Client: Which surface of the target does this nanobody cover? The target is a DUF1573 domain-containing protein from Persicobacter.

Target: MKSAWIIFWMLVFSSAVFAQQHPIVKWENEVVDFGEITEGEEIEVAFAVVNEGGEPLIISKVMSTCGCTIPEWPHDPIYSGEKSKIVVKFNSTGKVGRQNKLIRVVCNVVEGYKVLRLSGQVVPKEMEN

Starting nanobody: ELQLVESGGGLVQAGGSLTVSCAASGRTISTYDMAWSRQAPGKERELVAGITTQGVTLYADTVKGRFTISRDNAKNTLYLQMNSLKPEDTAMYYCAARGGRGSFKLSNYDYWGQGTQVTVSG

Folding the sequences together gives this model.
């Protein structure tokens, strides 16, 4: 009776401990549409993130497609409940047309990474008549 | 209807900093793309900075690296932080808003404020 109940509690407690918790990454926006810009213009967007999980969020690398730079991303752990951001710049020089820029955030989530997307249209400069 | 009122203009020494604000009323700015423009005496009005509903920002080349546009939807206010000011930044600064999509052009903004004067001496 008492021993069986103690064993049950130990097993339940062990199962909870064994089920390792990863950070829970919450993005304000995972996909941002910059709308329409003229070739040669540069835009900036901050992808805001919060860790809603118990484990610290550790970002090890941030990679982007051609034309994007990442001037700011968190190098320190993002603890439970903390907010941070990844800043992305896109320079449209030489990139007329529809754009789909992917940002891969390598981090300690189950999938090993998260993907952010910046999309929009780049139009040519108008010739003044 | 959305109404925009700028404030915070004034006289500032070259190399100095100034923040201008745009208080919105009538509607929340959360669904509007916003912008700052300026017009110097004898010059055409020009767009200085824009910010979308999703926080995408863009700057004119003449101010890039010196000016920062930001929005605070909770305060229903748009800001322009101007650093490293030059005499050529002297102008009337106007807040603008649009409900629709389009390129970063003056003709795409439907709502305008009365302006606030920024004068850079030196």

Consultant: It covers a patch of strands and adjoining loops where acidic and hydrophobic residues are interspersed. All structures and binding outcomes here are computed, not measured. Numbering is sequential along each chain, rather than by an antibody scheme.

The binder's CDR2 makes most of the contacts, through Q54, V56, T57 and L58. In CDR3, R101 and K105 form salt bridges with target D33 and E126 respectively, and S103 rests against target E36.

Client: What does G55R do in CDR2?

Consultant: It is predicted to bind more tightly and becomes the reference. Glycine only grazes target E44 and V45. Arginine lies against target E28 and A46, forming a salt bridge with E28 and a backbone-to-backbone hydrogen bond with A46. Both charge pairing and backbone pairing probably contribute.

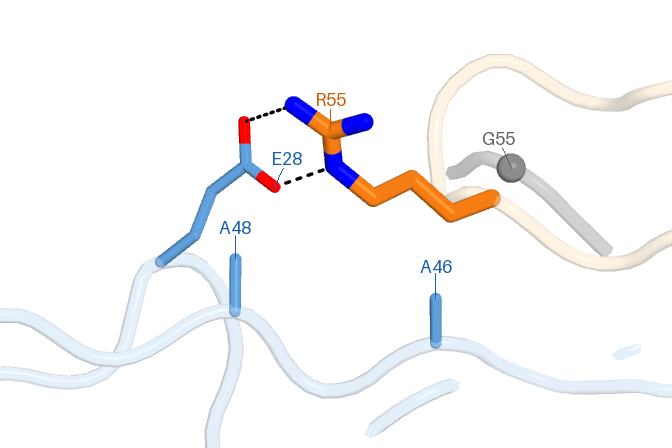
G55R beside target E28, A46 and A48, with the old side chain gray, the new one orange and target residues blue. Here and below, any dashes link polar atoms that lie close in one sampled model; some don't hold up in repeat predictions, and the text doesn't count them.

Client: What about reversing that charge with R55E?

Consultant: Predicted affinity is far lower. The contacts with target E28 and A46 disappear, plausibly because E28 repels the glutamate. Binder S103 gains a hydrogen bond to target E36, but that does not compensate.

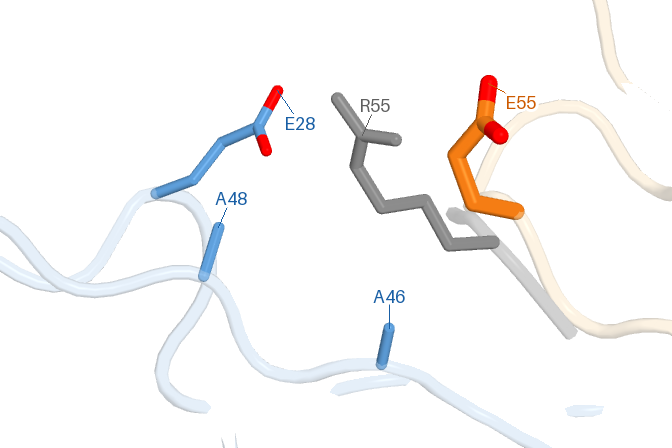
R55E with target E28, A46 and A48.

Client: How does G102Y fare in CDR3?

Consultant: It scores far below the reference. Glycine makes only glancing contact with target E36, and the variant has no reliable docked arrangement. The ring may not fit, or the loop may need glycine's flexibility.

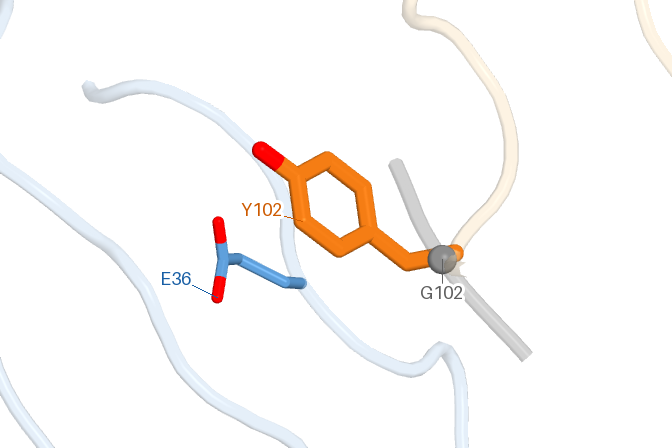
G102Y laid onto the reference pose, beside target E36.

Client: And R55T, back in CDR2?

Consultant: This is expected to reduce affinity, so arginine stays. Threonine hydrogen-bonds to the backbone of target A46 but loses the E28 salt bridge. Binder Q54 and T57 also lose hydrogen bonds to the target backbone at V31 and E44 respectively. With neutral threonine costing less than acidic glutamate, charge appears to matter here.

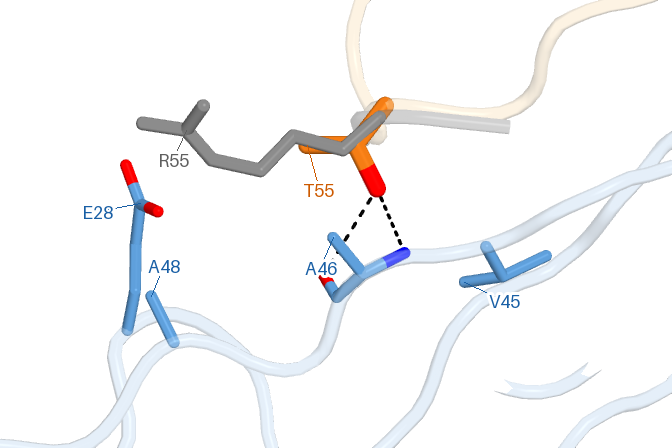
R55T with target E28, V45, A46 and A48.

Client: What happens next door with V56K?

Consultant: The variant is predicted to bind much more weakly. Valine nestles against target F34, I43 and V45, while the lysine variant cannot be placed with confidence. Burying a charge in that hydrophobic patch is the likely problem.

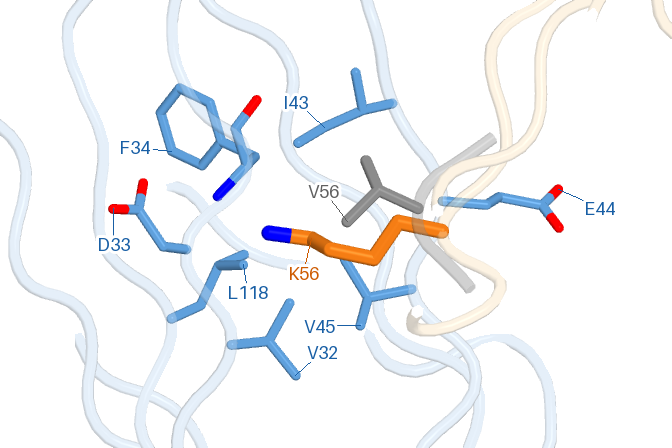
V56K laid onto the reference pose, with target residues including F34, I43 and V45.

Client: Does T31N in CDR1 change anything?

Consultant: Predicted affinity is about the same, and the mutation is not kept. Neither threonine nor asparagine stays in contact with the target.

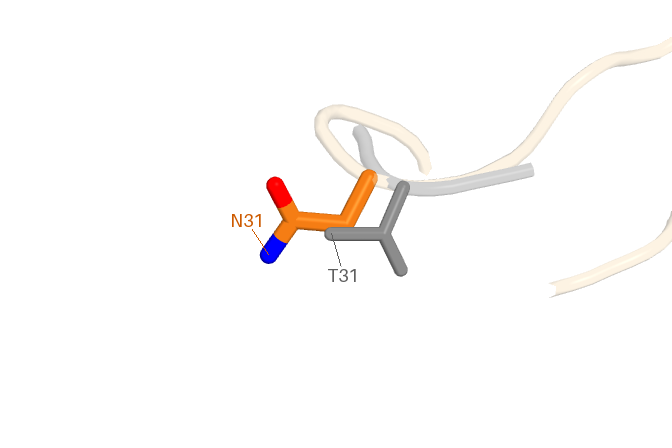
T31N, with no target residue close enough to draw.

Client: What about T57I in CDR2?

Consultant: It scores above the reference, so G55R/T57I is carried forward. Both residues pair backbone to backbone with target E44. Threonine adds a further hydrogen bond to that backbone, whereas isoleucine presses against E44. Glutamate has a nonpolar stretch before its charged tip, and covering this may be worth more than the lost bond.

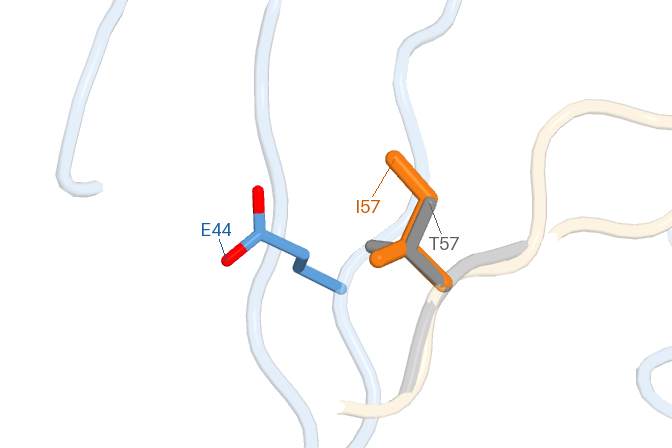
T57I beside target E44.

Client: How about K105N in CDR3?

Consultant: It scores level with the reference, which keeps lysine. Despite its salt bridge in the starting model, K105 only brushes target T38 in the reference, and asparagine has no lasting contact. There seems little to lose.

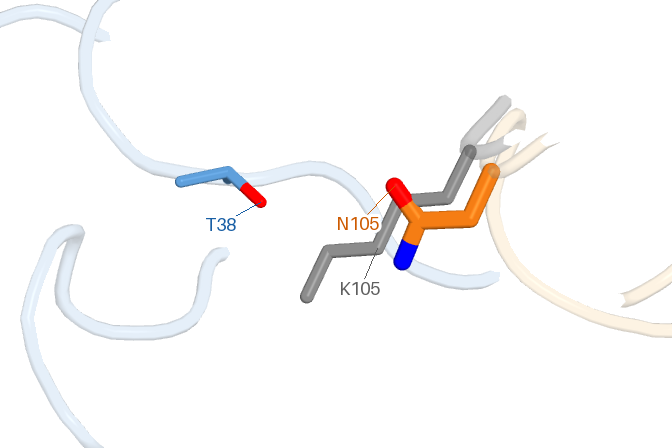
K105N near target T38.

Client: And swapping isomers in CDR2 with L58I?

Consultant: Predicted affinity is lower. Both side chains sit against target E41 and I43, so the contacts do not explain the drop. Branching closer to the backbone may fit less comfortably.

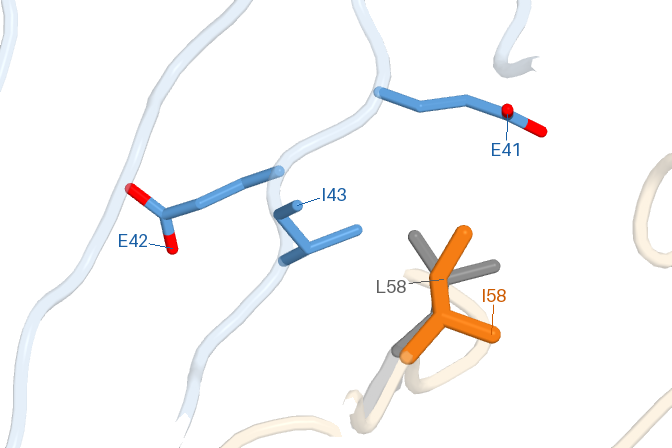
L58I with target E41, E42 and I43.

Client: What does the neighboring Y59F do?

Consultant: It leaves predicted affinity essentially unchanged, and tyrosine stays. Either ring merely skims target E44, suggesting that the hydroxyl adds little.

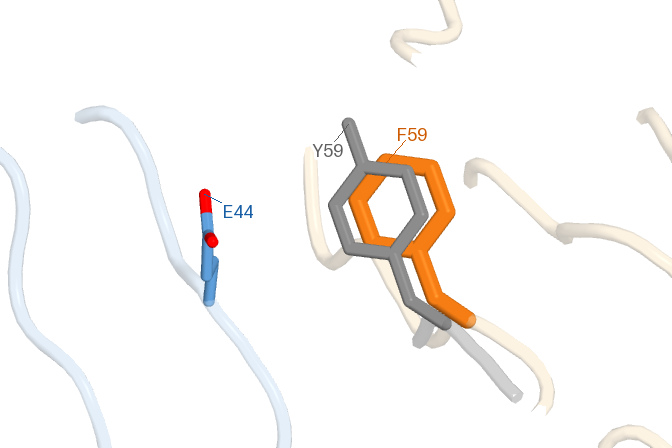
Y59F beside target E44.

Client: How does V56L compare?

Consultant: It is predicted to bind more weakly. Leucine keeps target F34 and I43 but loses V45, and binder Q54 loses its hold on target V31, V32 and D33. Elsewhere, binder L58 and D61 gain contacts with target I37 and G40 respectively, and binder Y59 pairs backbones with target E42. The larger side chain may tilt the binder, trading contacts at one end of the loop for less useful ones at the other.

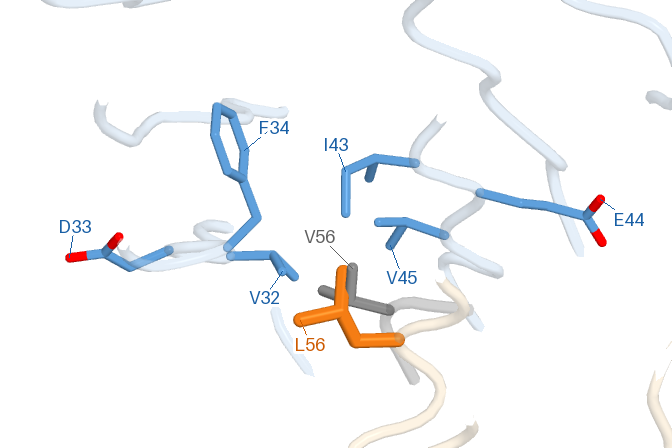
V56L with target residues including V32, D33, F34, I43 and V45.

Client: What about I57H?

Consultant: That mutation is expected to reduce affinity. Histidine keeps the backbone pairing with target E44 but, like threonine, makes an extra hydrogen bond in place of the packing. This supports a preference for nonpolar contact here.

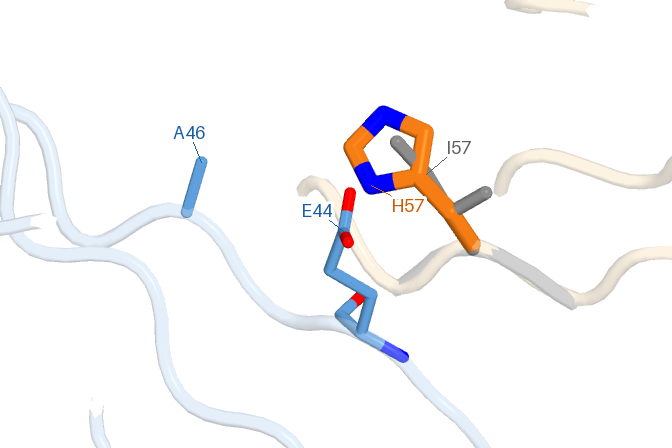
I57H with target E44 and A46.

Client: And I57L?

Consultant: The two score about equally, and isoleucine remains. Leucine preserves both the backbone pairing and the packing with target E44, so the exact branching seems unimportant at this position.

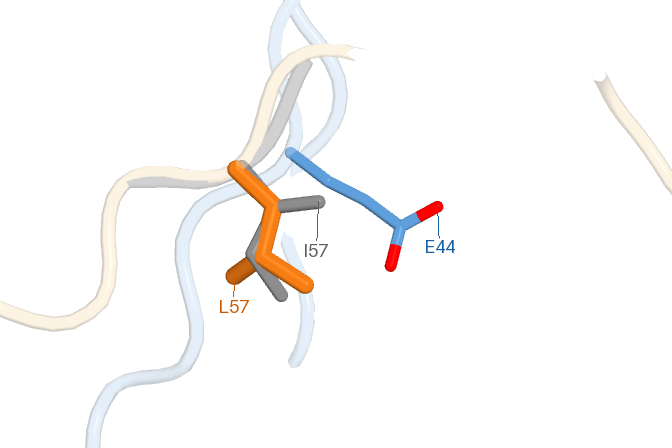
I57L beside target E44.

Client: What does Q54R do, earlier in CDR2?

Consultant: Predicted affinity is much lower. Glutamine hydrogen-bonds to the target backbone at V31 and D33 and leans on V32, while the arginine variant finds no dependable pose. Glutamine's amide can both donate and accept hydrogen bonds, which arginine's side chain probably cannot mimic, even near acidic residues.

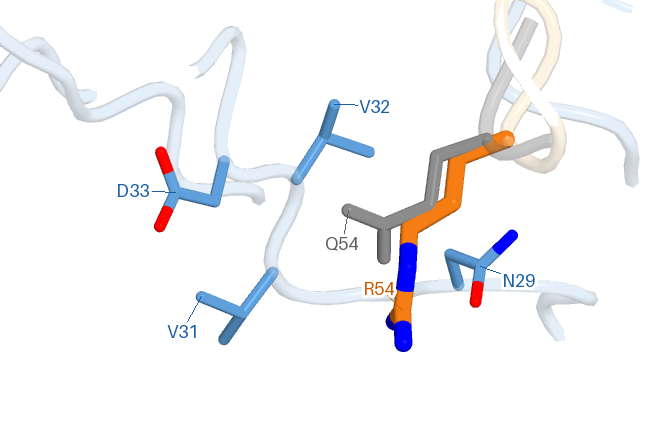
Q54R laid onto the reference pose, with target N29, V31, V32 and D33.

Client: And Q54Y?

Consultant: It scores far below the reference. Tyrosine contacts target N29 and V32 but lacks the hydrogen bonds to V31 and D33. Packing apparently cannot replace them.

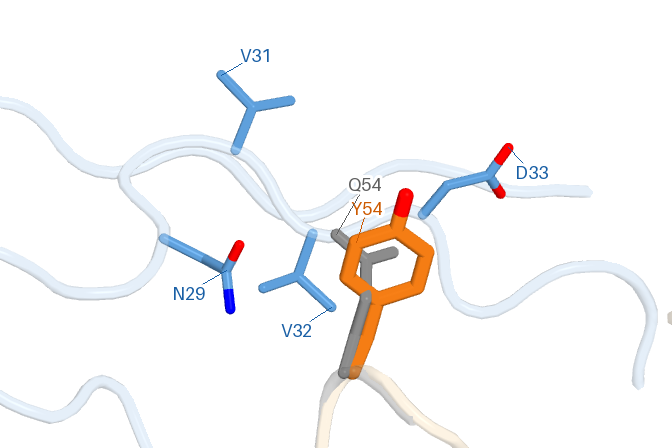
Q54Y with target N29, V31, V32 and D33.

Client: Which variant ranks highest overall?

Consultant: G55R/T57I, which is predicted to bind far more tightly than the start.

Its sequence: ELQLVESGGGLVQAGGSLTVSCAASGRTISTYDMAWSRQAPGKERELVAGITTQRVILYADTVKGRFTISRDNAKNTLYLQMNSLKPEDTAMYYCAARGGRGSFKLSNYDYWGQGTQVTVSG

In its confidently modelled interface, binder Q54 through L58 run along the target strands. R55 retains its salt bridge to target E28, although its A46 contacts do not appear in this model. Binder framework residue K64 forms a salt bridge with target E42. In CDR3, R101 hydrogen-bonds to the backbone of target D33, and F104 rests on target I37.

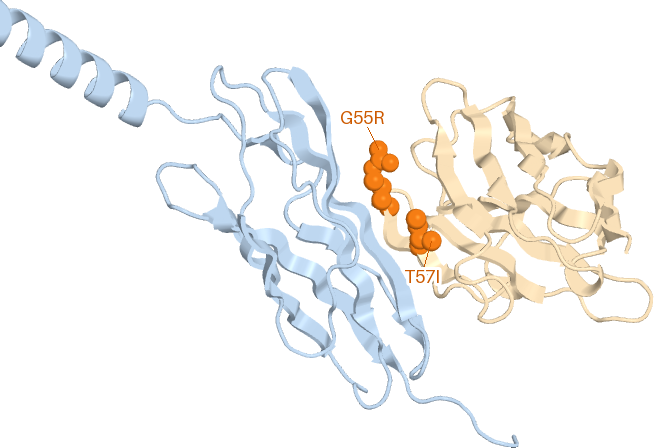
The whole final complex, with the target pale blue, the binder pale orange and the side chains of G55R/T57I as orange spheres.

Client: So what does this target want from a binder?

Consultant: The predictions favor an interface carried by CDR2. They prefer glutamine at binder position 54 to bond with the target backbone, arginine at 55 to pair with target E28, and a compact valine at 56 for the patch of target F34, I43 and V45. Position 57 does best with isoleucine or leucine against target E44, and 58 with leucine over isoleucine.

They disfavor arginine or tyrosine at 54, losing or especially reversing the charge at 55, lysine or leucine at 56, polar threonine or histidine at 57, and tyrosine in place of G102. Binder positions 31, 59 and 105 tolerate the mutations tried, with no predicted gain.